Designing a minibinder against Ammonifex gamma-glutamylcyclotransferase

The binder covered a target surface of helix, strand and loop, where hydrophobic side chains lay among arginines and a lysine. All structures and binding effects described here came from calculation, not experiment.

Target: MEALVFAYGFFMQNRSSHGALRGSRFLGRGKVKGLGLWAVTPRLVGAVREPEGELYGEVYAVDRLTLDFLDRLQGNGKLFRRELFPVMMEDGKELQAWVYLWLHRRSTCKATGEGSI

Starting binder, 77 residues: SLIEILKELLEAVKEEIPDESFQPEVPKFEAALTKAEKRIENASSEDYKAAREEFFKIFDKAVDFIIKAIEEYEKQQ

This is the structural model for those sequences.
Amino acid sequence: MEALVFAYGFFMQNRSSHGALRGSRFLGRGKVKGLGLWAVTPRLVGAVREPEGELYGEVYAVDRLTLDFLDRLQGNGKLFRRELFPVMMEDGKELQAWVYLWLHRRSTCKATGEGSI
Amino acid sequence: SLIEILKELLEAVKEEIPDESFQPEVPKFEAALTKAEKRIENASSEDYKAAREEFFKIFDKAVDFIIKAIEEYEKQQ
Repeated sequence: MEALVFAYGFFMQNRSSHGALRGSRFLGRGKVKGLGLWAVTPRLVGAVREPEGELYGEVYAVDRLTLDFLDRLQGNGKLFRRELFPVMMEDGKELQAWVYLWLHRRSTCKATGEGSI
Repeated sequence: SLIEILKELLEAVKEEIPDESFQPEVPKFEAALTKAEKRIENASSEDYKAAREEFFKIFDKAVDFIIKAIEEYEKQQ
């Protein structure tokens, strides 16, 4: 049983936490409307709701063990909360994928806008 | 790295929350997380399950600590 995860920030290819997705099937790049990136720290970004935003990232098919691992690494329910979003893929398809949203007030850090810091 | 998110958040606690109840705990969590991660990396097949369980026990405590720090920061806003 596979789940789809939208990776951004540290989890994208060539980033420090991408190893958590090693062995998972890469499905392609896409974007999520209504989300933007917030700089939680100078180096850590988190997705937040942003009505006019578009969040760019990568979609992976992960098994249950990998999804549980990602939940733990991101403090699901405490630091981040995963929610399902439609992802507009570069090839024109729409996929439903889990996105980890930052749970805390944006007033703690300022957003930088685009998906890069 | 298994602990990159927590390292960044612990650094933020160190930089943004001067409260003496939080500051001494930051380096303790940093050291404990790093040690537990290295134990996983160095574990034999027999020790691996125990190393992983110990890692997540420490990890979860660090998450709870960070949450308390965030709550304190937000009260001051």

The binder's N-terminus and helix 1 lay against the target's Phe10, Arg43 and Leu44, while helix 3 ran from the target's Phe69 and Arg72, past Lys78 and Leu79, to Arg105. Each candidate carried edits to the template, the best binder so far.

1. S1Q, F56R and I67W came together. The binder's Ser1 had a backbone hydrogen bond to target Ser16; in helix 3, Phe56 touched target Phe69 and Arg72, and Ile67 target Lys78 and Leu79. Predicted binding was sharply reduced, and no reliable pose emerged. A positive charge beside Arg72 or the bulky tryptophan may have been responsible.

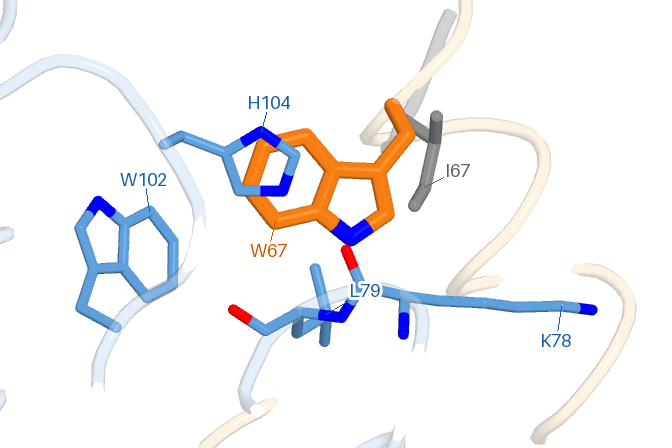
I67W, overlaid on the earlier pose, near Lys78, Leu79 and Trp102, with the old side chain gray, the new orange and target residues blue. Dashes in these pictures mark polar contacts in a single prediction; the text counts only contacts that most of the models share.

2. F59Y added a hydroxyl to a helix 3 ring resting on the target's Arg72 and Leu73. Computed binding went up, and this became the template. Tyr59 stayed against Leu73 and hydrogen-bonded to its backbone, a bond unavailable to the phenylalanine ring and the likely source of the gain.

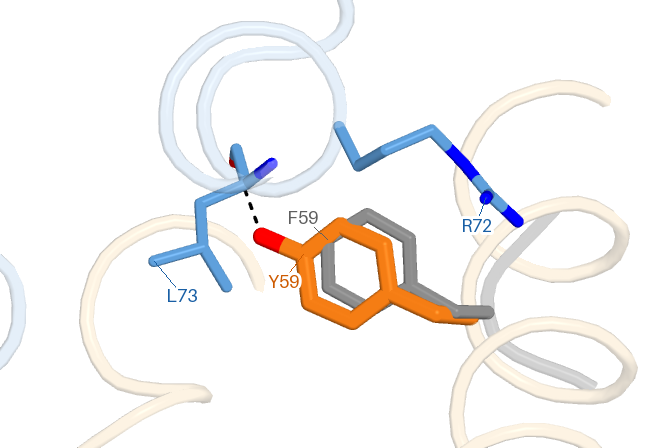
F59Y beside target Arg72 and Leu73.

3. L6Y, L9Y and F56M were combined. In helix 1, Leu6 grazed target Leu79, and Leu9 met target Leu44, Leu79 and Trp102; Phe56 covered target Phe69, Arg72 and Leu73. The candidate was far inferior by the score and could not be placed with confidence. Two tyrosines may have crowded the interface, though Phe56 was lost too.

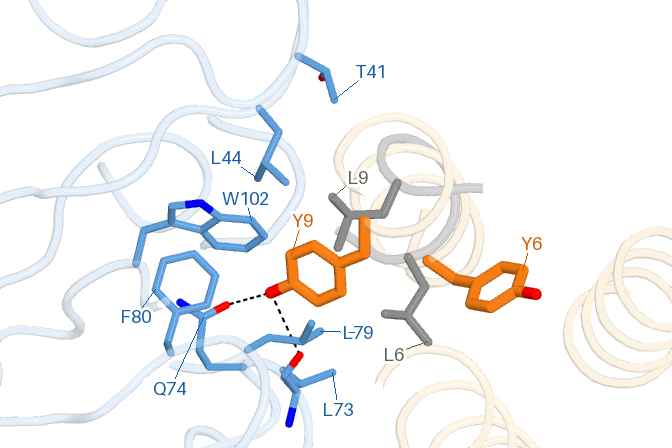
L9Y and L6Y near target Leu44, Leu79 and Trp102.

4. I66V and E74I altered helix 3, where Ile66 brushed target Leu79 and Glu74 lay against target Arg105, hydrogen-bonding to its backbone. The pair was predicted to be severely damaging. The binder shifted, and neither new residue held a lasting contact. Losing the polar anchor at the helix end was a plausible, untested cause.

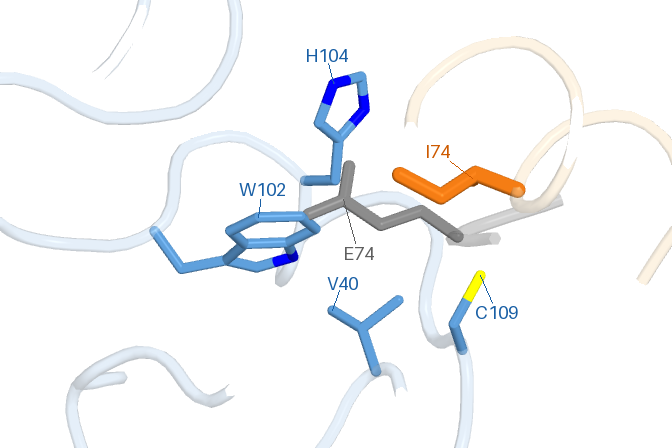
E74I near target Trp102 and His104, with the old binder overlaid on the new pose.

5. E8L accompanied F56L. Glu8, in helix 1, touched target Phe10, Arg43 and Leu44, with a hydrogen bond to Thr41 and a salt bridge to Arg43; Phe56 covered its three partners. This was expected to be a weaker binder. Leu8 kept the packing but neither polar bond, and Leu56 missed target Leu73. New contacts from the binder's Glu11 to target Arg43 and Ala12 to target Thr41 apparently did not compensate.

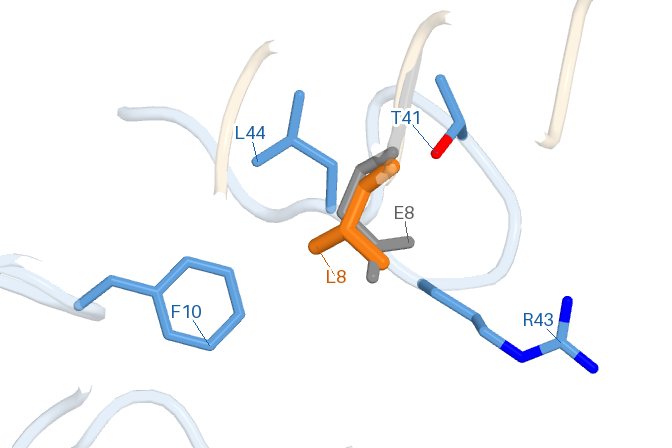
E8L among target Phe10, Thr41, Arg43 and Leu44.

6. L2K and F56M changed two residues that shared the target's Phe69 and Leu73. Computed binding went down steeply. The binder's Lys2 retained only Phe69, and Met56 only Arg72. Both had let go of Leu73, suggesting that this hydrophobic patch needed covering.

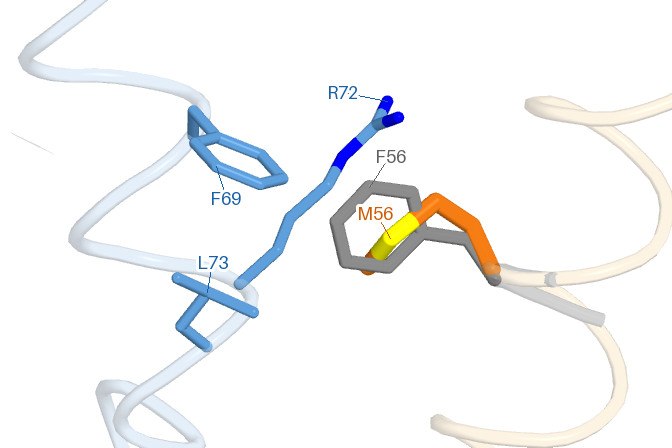
F56M facing target Phe69, Arg72 and Leu73.

7. E8H, F56T and E74M replaced the binder's partners for target Arg43, Phe69 and Arg105, respectively. Predicted binding was greatly reduced, leaving no trustworthy pose. Two hydrogen-bonding acids and a large ring had gone at once, so their effects could not be separated.

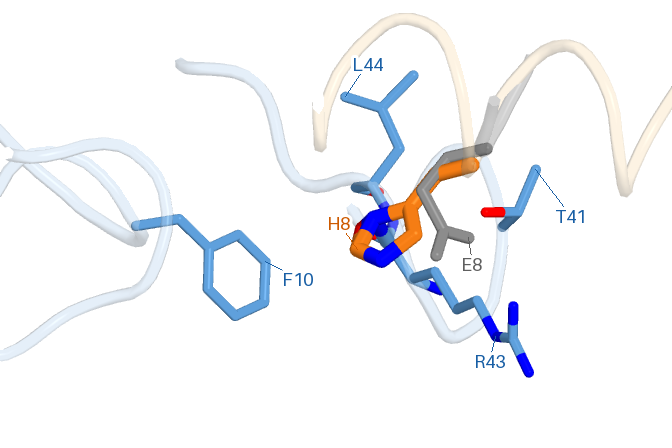
E8H near target Phe10, Thr41 and Arg43.

8. E8D shortened the acid bonded to target Thr41 and Arg43, while F56M and Y59E replaced both rings on target Leu73. The result was much inferior by the score. In a shifted pose, Asp8 held only Arg43, and Met56 and Glu59 only target Arg72. Salt bridges from both new acids seemed a poor exchange for the lost packing and hydrogen bonds.

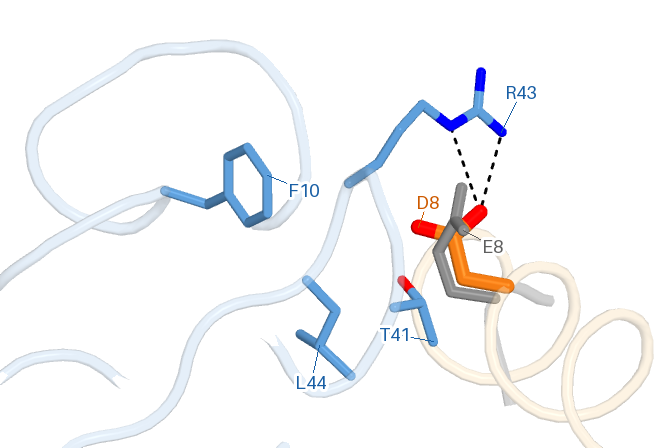
E8D near target Thr41, Arg43 and Leu44.

9. I5A trimmed a helix 1 residue nestled against the target's Phe11, Leu44 and Gln74. This single edit was predicted to be highly damaging, and the binder's position became uncertain. Alanine was probably too small to fill that largely hydrophobic space.

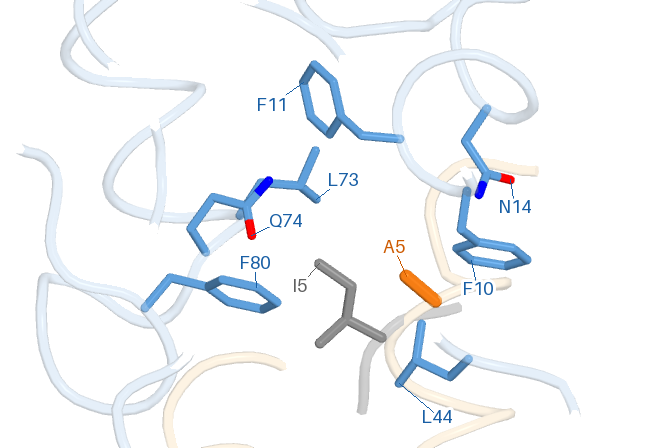
I5A amid target Phe11, Leu44 and Gln74.

10. D60E lengthened a helix 3 acid paired with target Arg72, and Q76M changed a residue with no regular target contact. Predicted binding was improved, and both edits entered the template. Glu60 kept the salt bridge, Met76 stayed off the target, and the binder's Leu9 lost target Trp102. These contacts did not explain the gain.

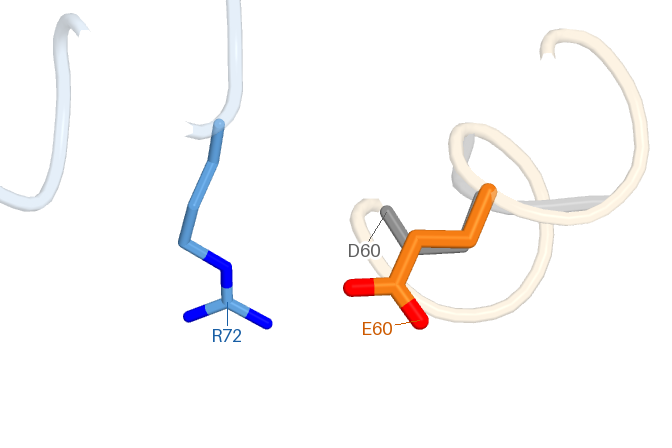
D60E opposite target Arg72.

11. E4S, E16R and I67V followed. In helix 1, Glu4 touched target Phe10 and Ser16, and Glu16 skimmed target Arg106; Ile67 leaned on target Lys78. The candidate was expected to be a stronger binder and became the template. Ser4 kept Phe10 and hydrogen-bonded to Ser16, Arg16 had no stable partner, and Val67 stayed on Lys78. The new bond may have helped, but no edit was tested alone.

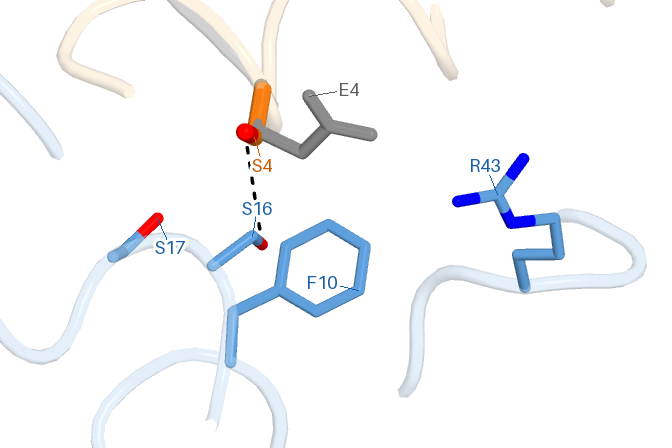
E4S near target Phe10 and Ser16.

12. I5W enlarged the residue on target Phe11 and Leu44, and L9V shrank the one on target Leu44 and Leu79. Computed binding went down markedly. Trp5 reached target Leu44, Leu73, Gln74, Leu79 and Phe80, bonding to the Leu73 backbone, but Val9 met only target Thr41. The binder's Ser4 and Glu8 lost target Phe10, and Glu8 its Thr41 hydrogen bond. The large ring may have gained contacts at its neighbors' expense.

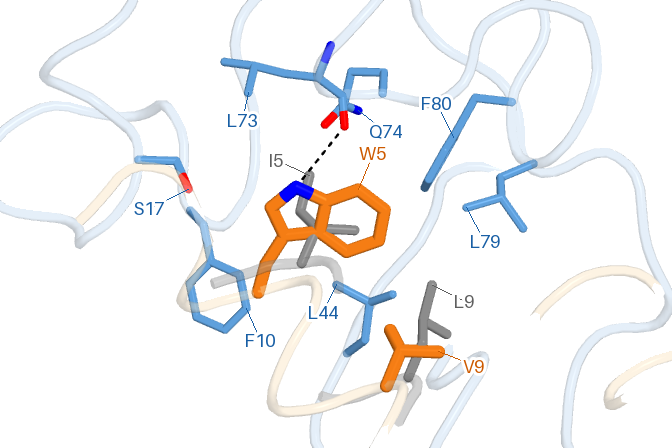
I5W and L9V near target Leu44, Leu73, Leu79 and Phe80.

13. E60A removed the acid paired with target Arg72. Predicted binding was essentially unchanged, and the template stood. Ala60 made no persistent contact, so the salt bridge apparently contributed little, perhaps because water competed for both charges.

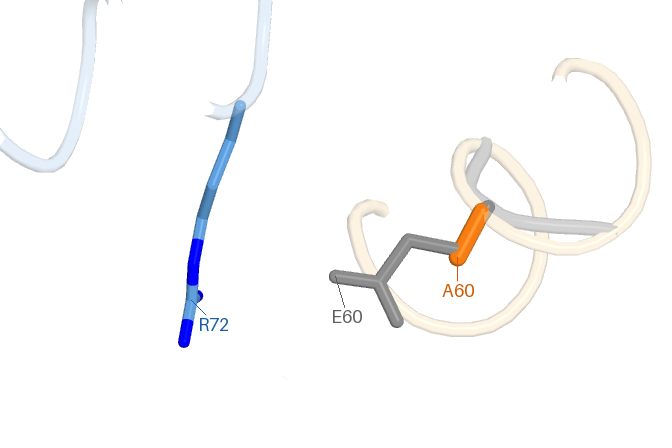
E60A opposite target Arg72.

14. L2I reshaped the N-terminal loop residue on target Phe69 and Leu73. It was predicted to be tolerated, without advantage, and was not kept. Ile2 held both partners, as suited a similar hydrophobe. The binder's Ser1 gained a backbone hydrogen bond to target Ser17, while its Arg52 lost Phe69.

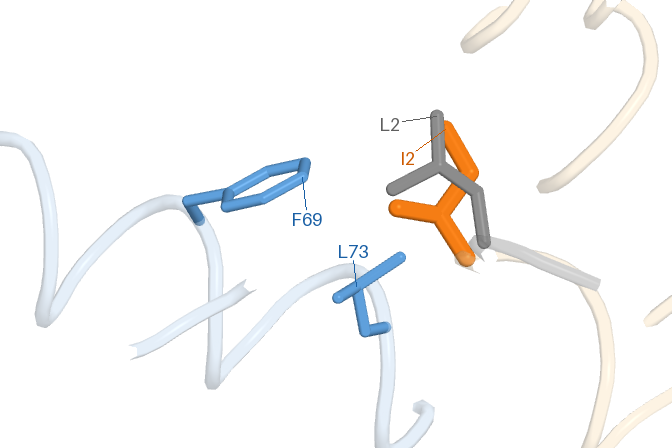
L2I beside target Phe69 and Leu73.

15. I5M, D47E and V63I came next. Ile5 touched target Phe11 and Leu44; in helix 3, Asp47 had no consistent partner and Val63 met target Lys78 and Leu79. The candidate was about level by the score, so the template remained. Met5 contacted target Leu44, Gln74 and Phe80, Ile63 kept both partners, Glu47 stayed free, and Glu8 lost target Phe10. Flexible methionine probably filled the space adequately.

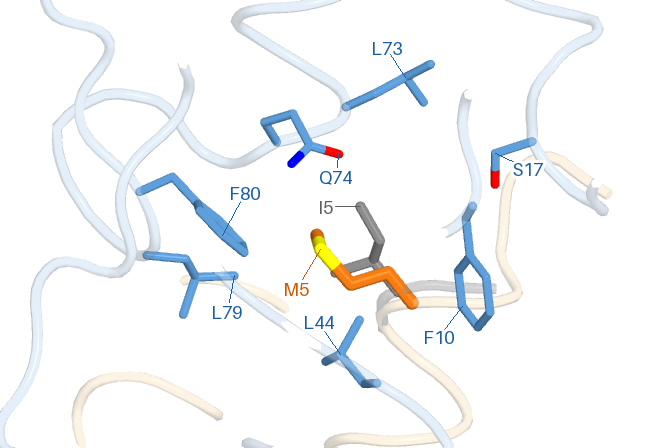
I5M near target Leu44, Gln74 and Phe80.

16. E74R reversed the charge of the residue bonded to the target's Arg105 backbone. Computed binding hardly moved, and the edit was not adopted. Arg74 lay against target His104 and hydrogen-bonded to the backbones of His104 and Arg105, suggesting that such bonding mattered more than charge.

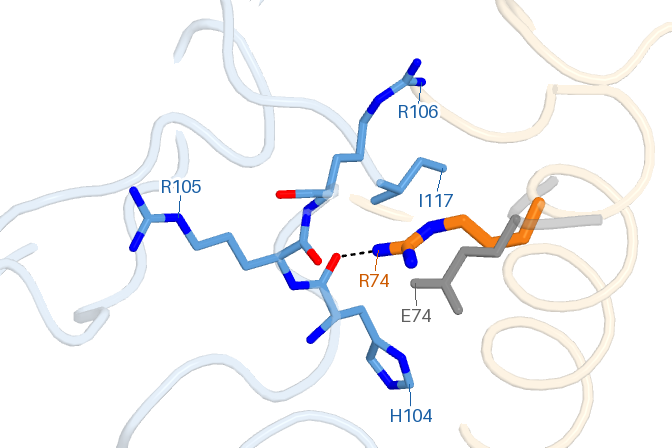
E74R near target His104 and Arg105.

Candidate 11 was the best overall, carrying E4S, E16R, F59Y, D60E, I67V and Q76M. It was far superior to the start by the score, with a confidently predicted interface.

Final binder: SLISILKELLEAVKERIPDESFQPEVPKFEAALTKAEKRIENASSEDYKAAREEFFKIYEKAVDFIVKAIEEYEKMQ

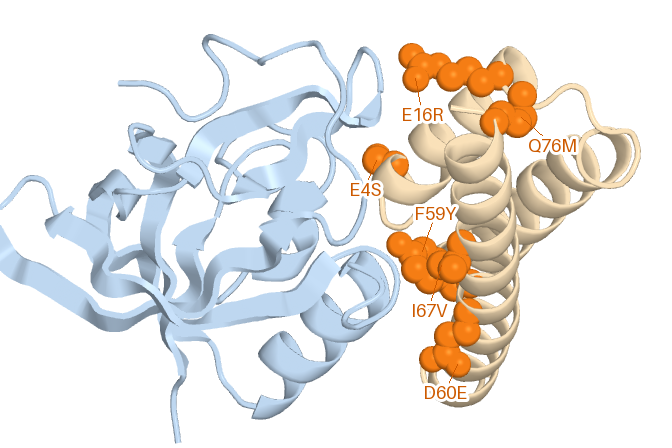
The final complex, with the target pale blue, the binder pale orange and side chains differing from the start as orange spheres.

On helix 1, the predictions favored a medium-sized hydrophobe at binder position 5, Leu9 on target Leu44 and Leu79, and Glu8 bonding to target Thr41 and Arg43. Around target Phe69 and Leu73, they favored leucine or isoleucine at binder position 2, Phe56 and, most clearly, Tyr59 with its hydrogen bond to the target backbone. Binder position 74 accepted long polar side chains of either charge, position 60 needed no acid, and Ser4 and Val67 were favored as part of a group.

The clearest thing to avoid was alanine at position 5. The predictions also disfavored tryptophan at 5 or 67, nonpolar residues at 74, lysine at 2, glutamate at 59, and every replacement tried for Glu8, Leu9 or Phe56, although all of these came with other edits.